The target was an HPt (histidine phosphotransfer) domain-containing protein from Alphaproteobacteria, possibly a single domain of a longer chain. Its binding site was a largely helical surface near the C-terminus, and the starting design was a 93-residue helical minibinder.

Target sequence: MSVVRRFYPEVSLRDLIGEPGGIKIGAALEQASANIEMMRDDGMAAIDAKIAKLQSLTANDNLDDLASCYPISDEIFAEAGAFGLTEVSRVAHSLCSLLSAESLLLVPRQAVRVHLEAMVALRSAAISNSPALRTAVLAELTRLSARFAT

Starting binder sequence: SDELKELKKAFAEKAEKLEEAESEEEAEEIIEEIEEILDEIEDYLAEEENINVEKIKEGLSKLIKAAKEEVDLGDKEAVSLLSKLLVAIVKAL

The site combined nonpolar residues, including Val114, Ile127, Leu133, Val137, Leu144 and Phe148, with the charged Arg113, Glu117, Glu140, Arg143 and Arg147. The binder faced it with helices 3 and 4. Residues numbered 110 and above belong to the target, and all lower numbers to the binder. All structures and binding outcomes described here were computed, and none was measured. Each mutant was made from and compared with the reference, meaning the best design up to that point.

The first mutant was Ile56Leu/Ile89Ala. Ile56, on binder helix 3, had lain against target Arg143, Leu144 and Arg147, and Ile89, on helix 4, against Glu140 and Leu144. The pair was predicted to destabilize the complex severely, and no reliable binding mode emerged. Both isoleucines had covered Leu144, so reshaping one while truncating the other may have left this hydrophobic patch poorly filled.

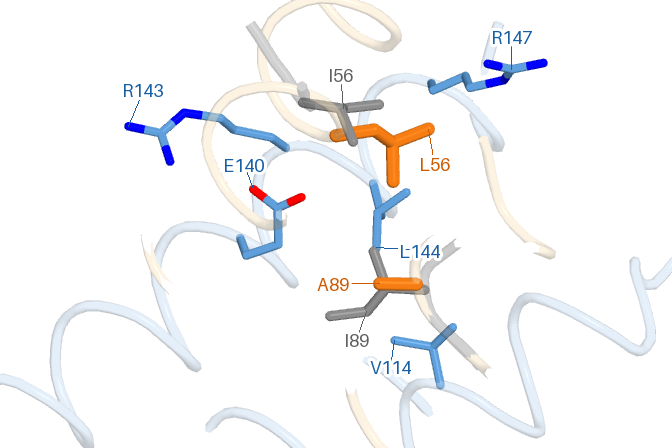
Ile56Leu/Ile89Ala overlaid on the reference pose near target Val114, Glu140, Arg143, Leu144 and Arg147, with old side chains in gray, new ones in orange and target residues in blue. Dashes in these pictures mark polar contacts in a single prediction; a bond that most other predictions lack is treated as absent in the text.

In Glu6Ala/Val53Gln/Lys84Tyr, Glu6 of helix 1 had no persistent target contact, Val53 of helix 3 had rested on Arg147, and Lys84 of helix 4 had grazed Glu117. This mutant was a better predicted binder and became the reference. Ala6 stayed off the target, while Gln53 and Tyr84 only brushed Arg147 and Glu117, respectively. Binder Leu81 lost its packing with Ile127, Leu85 lost Ala118, and Lys8 came near the like-charged Arg147. These contacts did not explain the gain.

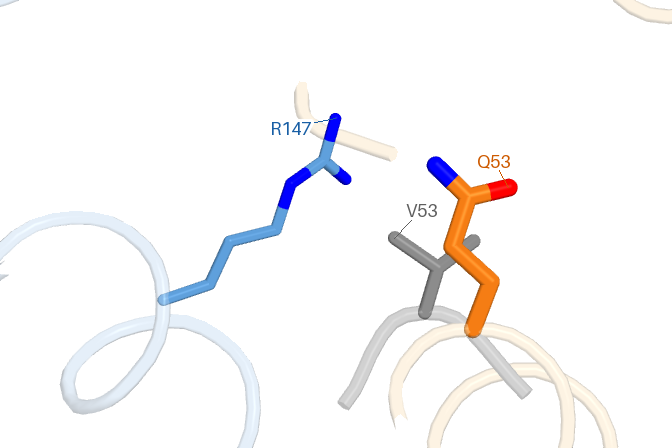
Val53Gln beside target Arg147.

Leu63Asp/Ile89Glu replaced two nonpolar residues with acids. Leu63 of helix 3 had covered target Ala136 and Val137, and Ile89 had contacted Glu140 and Leu144. Predicted affinity decreased sharply, and the binder could not be placed with confidence. Burying a carboxylate against nonpolar groups costs hydration, and Glu89 would also have approached the negative Glu140. Either mutation could have been responsible.

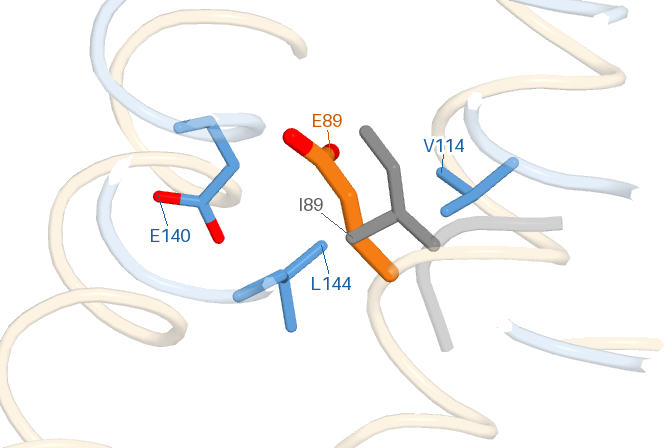
Ile89Glu superimposed on the reference pose, with target Val114, Glu140 and Leu144.

Ala66Val enlarged a helix 3 residue that had sat against target Leu133. The mutation was predicted to improve binding and was carried forward. Val66 reached Ala132 as well as Leu133, and the contacts of Leu81 with Ile127 and of Leu85 with Ala118 returned. The added methyl groups probably filled spare room on this nonpolar surface, and the gain could be assigned to this one mutation.

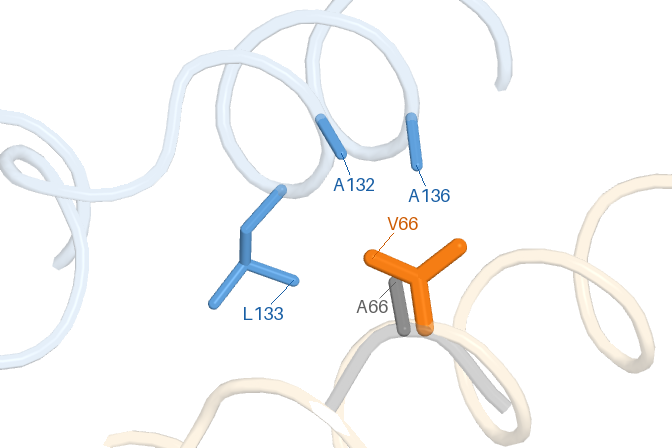
Ala66Val with target Ala132, Leu133 and Ala136.

Gly59Ile/Ala67Val/Asp75Arg altered three residues that had made only glancing contact. On helix 3, Gly59 had been near target Glu140 and Arg143 and Ala67 near Leu133, while the loop residue Asp75 had been near Ala126. The result was a much poorer predicted binder with no dependable pose, and it was discarded. All three side chains grew, so crowding was a plausible cause, particularly where glycine had allowed the helix to approach closely.

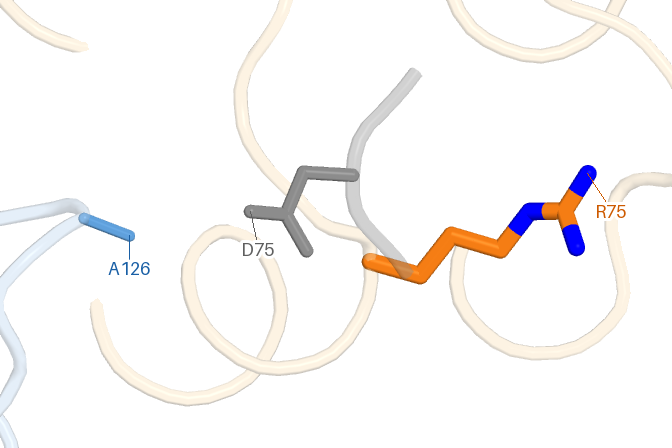
Asp75Arg near target Ala126, overlaid on the reference pose.

Asn50Asp/Asn52Ser changed a loop residue and a residue at the start of helix 3, neither of which had touched the target consistently. Predicted affinity increased, and this mutant became the reference. Asp50 and Ser52 both made light contact with Arg147, although the hydrogen bond between the backbone of binder Leu93 and that arginine was lost. A carboxylate and a hydroxyl are both suitable partners for a guanidinium group, which may account for the gain, but their contributions were not separated.

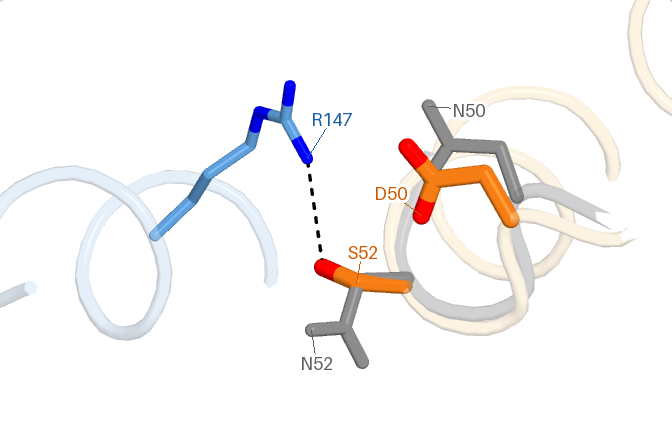
Asn52Ser and Asn50Asp beside target Arg147.

Next came Gln53Ala/Lys91Asp. In the current reference, Gln53 lay against target Arg147, and Lys91 of helix 4 against Gln110. The mutations were predicted to stabilize the complex, and both were kept. Ala53 only skimmed Arg147, Asp91 lightly touched Gln110 and Arg113, and the Leu93 backbone regained its hydrogen bond to Arg147. Meanwhile Leu63 lost contact with Val137, and binder Ala92 with Gln110 and Val114. Reversing the charge near Arg113 may have helped, as may making room around Arg147.

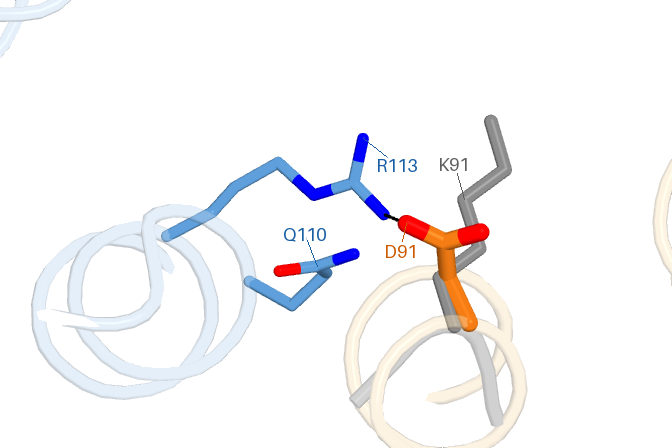
Lys91Asp with target Gln110 and Arg113.

Asp50Lys/Leu60Ala involved Asp50, which by then formed a salt bridge with target Arg147, and Leu60 of helix 3, whose backbone was hydrogen-bonded to Glu140. This combination was predicted to impair binding substantially and was dropped. Lys50 made no lasting target contact, whereas Ala60 kept the backbone bond. Binder Glu70 gained packing with Ala132 and Leu81 with Ala121, but Ile89 lost Leu144. Exchanging a salt bridge for a like charge was a likely cause, although removing the leucine side chain may also have loosened the binder's own packing.

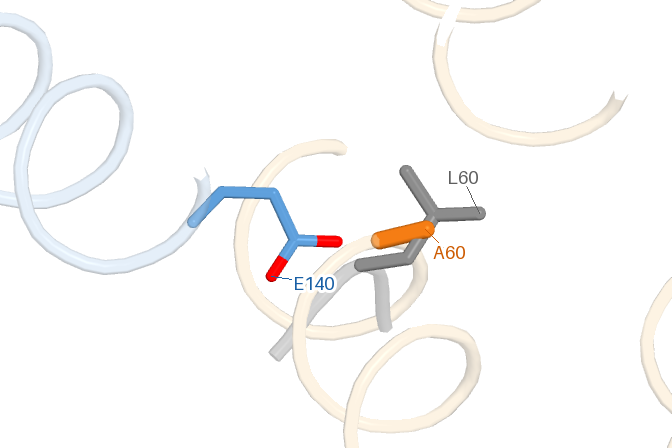
Leu60Ala next to target Glu140.

Val66Ile/Val87Ile added one carbon at each of two positions. Val66 had covered target Ala132 and Leu133, and Val87 of helix 4 had just reached Arg113. Predicted affinity fell steeply, and no convincing complex was obtained. The space at position 66 may have accommodated valine but nothing larger, though Ile87 could equally have disturbed the fit.

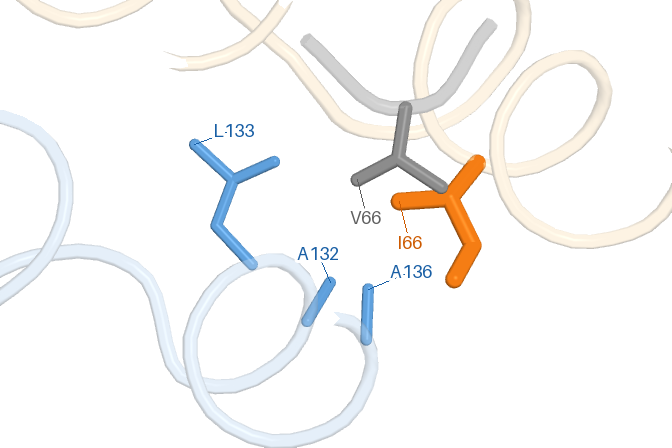
Val66Ile with target Ala132, Leu133 and Ala136.

The single mutation Ala78Asn affected a helix 4 residue in marginal contact with target Ala126 and Ile127. It was predicted to destabilize the complex greatly, leaving the binding mode uncertain. Asparagine is larger and more polar than alanine and is less favorable in a helix, so it may have fitted poorly in a confined, nonpolar spot.

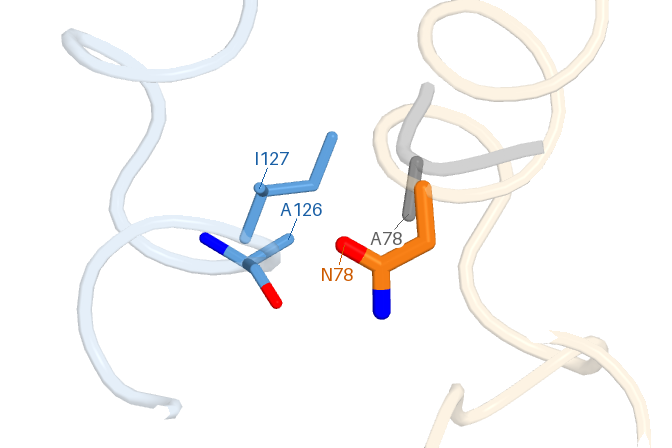
Ala78Asn placed on the reference pose beside target Ala126 and Ile127.

In Val71Leu/Ala92Gly, the loop residue Val71 had brushed target Leu133, and Ala92, at the end of helix 4, had rested on Phe148. The mutant was a far poorer predicted binder, without a well-defined pose. Glycine removed the methyl group that had met the aromatic ring and may have frayed the helix end. A clash from the larger Leu71 could not be excluded.

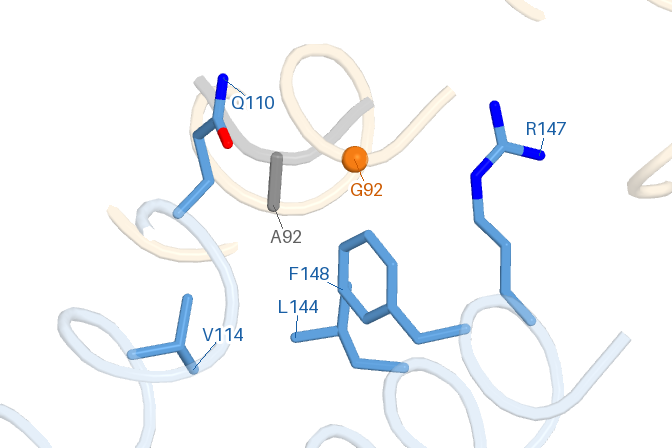
Ala92Gly overlaid on the reference pose among target Gln110, Val114, Leu144, Arg147 and Phe148.

Leu81Tyr/Leu85Met exchanged two leucines on helix 4. Leu81 had contacted target Ile127, and Leu85 had spanned Glu117, Ala118 and Val137. The changes were predicted to impair binding severely, and no trustworthy arrangement of the two chains was found. Both replacements retained hydrophobic character, which suggested that shape also mattered here. The tyrosine ring may have been too bulky, or the flexible methionine a worse fit than leucine.

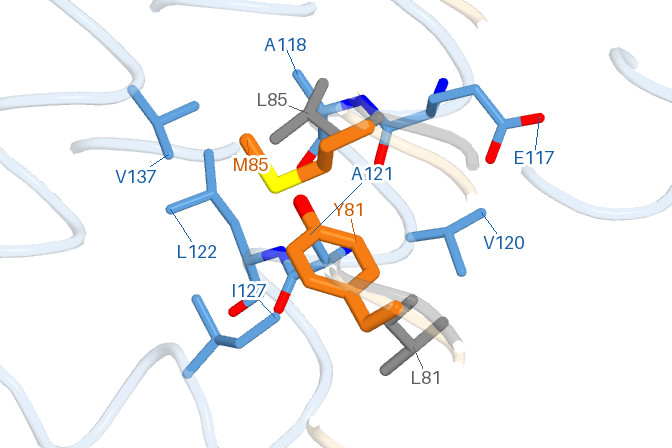
Leu81Tyr/Leu85Met superimposed on the reference pose, with target Glu117, Ala118, Val120, Ala121, Leu122, Ile127 and Val137.

Ile56Val/Gly74Leu combined a change at Ile56, still lying against target Arg143, Leu144 and Arg147, with one at a loop glycine that had no regular target contact. Predicted affinity increased, making this the new reference. Val56 kept Arg143 and Leu144 but no longer packed against Arg147, and Leu74 remained off the target. Binder Ile89 lost Leu144 and gained Val114, while Ala92 picked up Leu144. Valine retains the β-branch of isoleucine, which the earlier leucine lacked, and its smaller size may have let the helices settle differently. An indirect effect of Leu74 was also possible.

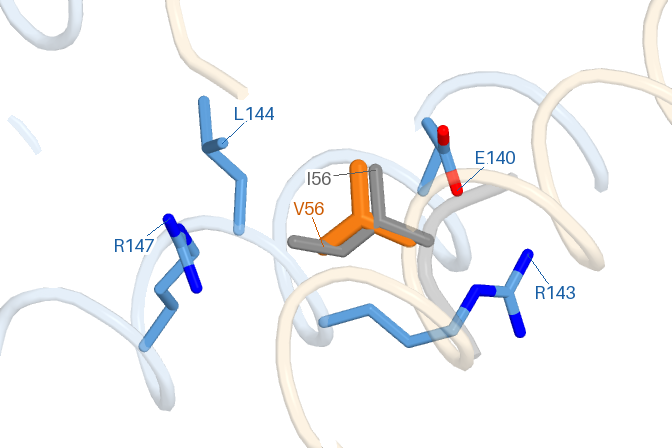
Ile56Val with target Glu140, Arg143, Leu144 and Arg147.

Ala78Leu returned to the alanine that had lightly touched target Ala126 and Ile127. A large decrease in affinity was predicted, and the reference was retained. Leu78 did pack against both residues, but binder Glu70 lost its packing with Ser130 and Ala92 lost Leu144. The extra bulk may have shifted the binder, trading a local gain for losses elsewhere. Since both a polar and a nonpolar replacement fared badly, size was probably the constraint at position 78.

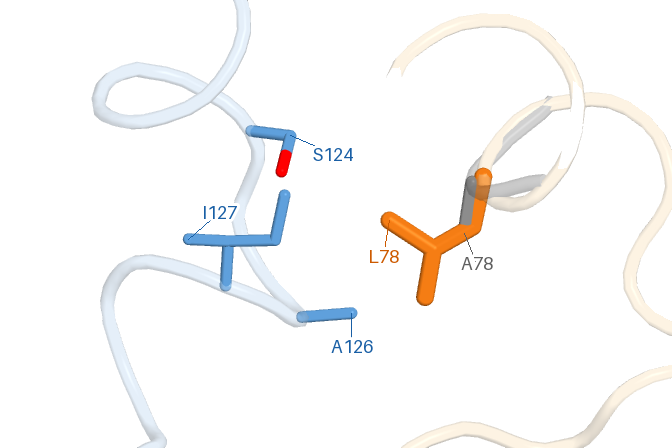
Ala78Leu with target Ser124, Ala126 and Ile127.

In Glu70Thr/Leu81Asp, Glu70 of helix 3 had hydrogen-bonded to target Ser130 and lain along Ser130, Ala132 and Leu133. Leu81 by then only grazed Val120, Ser124 and Ile127. The pair was predicted to destabilize the complex strongly and gave no credible pose. Threonine was probably too short to reproduce the reach of glutamate, and aspartate would have brought a charge into mostly nonpolar surroundings.

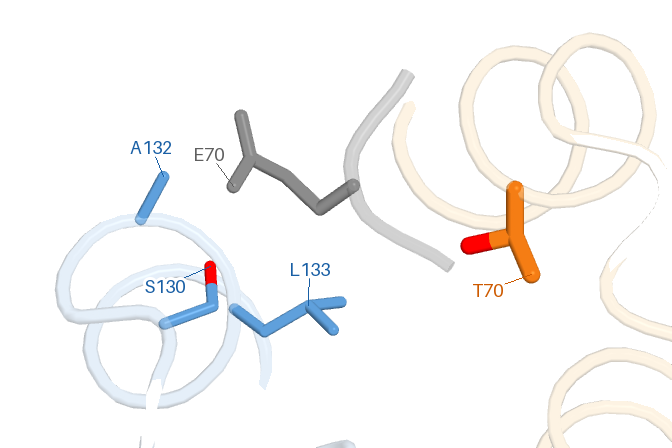
Glu70Thr overlaid on the reference pose near target Ser130, Ala132 and Leu133.

The best design overall was the reference established by Ile56Val/Gly74Leu. It differed from the start by Glu6Ala/Asn50Asp/Asn52Ser/Val53Ala/Ile56Val/Ala66Val/Gly74Leu/Lys84Tyr/Lys91Asp and was a much better predicted binder, with a confidently modelled interface.

Final binder sequence: SDELKALKKAFAEKAEKLEEAESEEEAEEIIEEIEEILDEIEDYLAEEEDISAEKVKEGLSKLIKVAKEEVDLLDKEAVSLLSYLLVAIVDAL

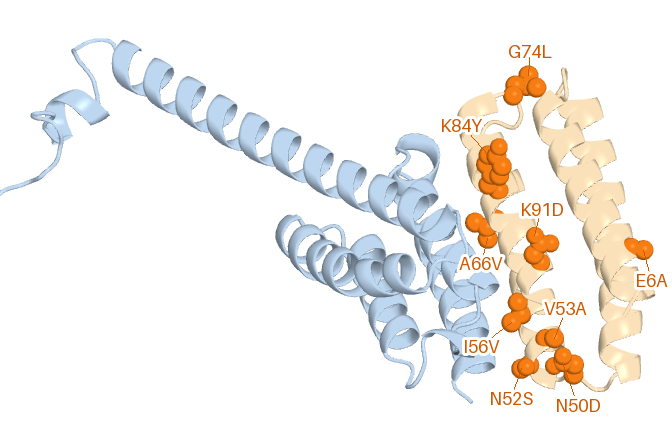
The whole final complex, with the target in pale blue, the binder in pale orange and side chains that differ from the start as orange spheres.

Taken together, the predictions favored closely fitted aliphatic side chains on two binder helices. On helix 3, Val56 covered target Arg143 and Leu144, Leu63 covered Ala136 and Val137, and Val66 covered Ala132 and Leu133. On helix 4, Leu82 met Ile127, Leu85 met Glu117, Ala118 and Val137, and Ile89 met Val114 and Glu140. The small Ala88 sat against Arg113 and Val114, and Ala92 against Gln110, Leu144 and Phe148.

Polar contacts completed the modelled interface. Target Arg147 formed a salt bridge with Asp50 and hydrogen bonds with Ser52 and the Leu93 backbone, so an acid and a small polar residue appeared to suit that end. The Leu60 backbone bonded to Glu140, and the long Glu70 side chain reached Ser130.

The predictions disfavored enlarging Ala78. They also went against mutants with acids at positions 63, 81 or 89, a positive charge at 50, truncation at 60, 70, 89 or 92, or added bulk at 59, 67 or 81 or beyond valine at 66. Only the effects of Ala66Val and the two replacements of Ala78 were isolated, so the other preferences remained inferences from combined mutations and modelled contacts.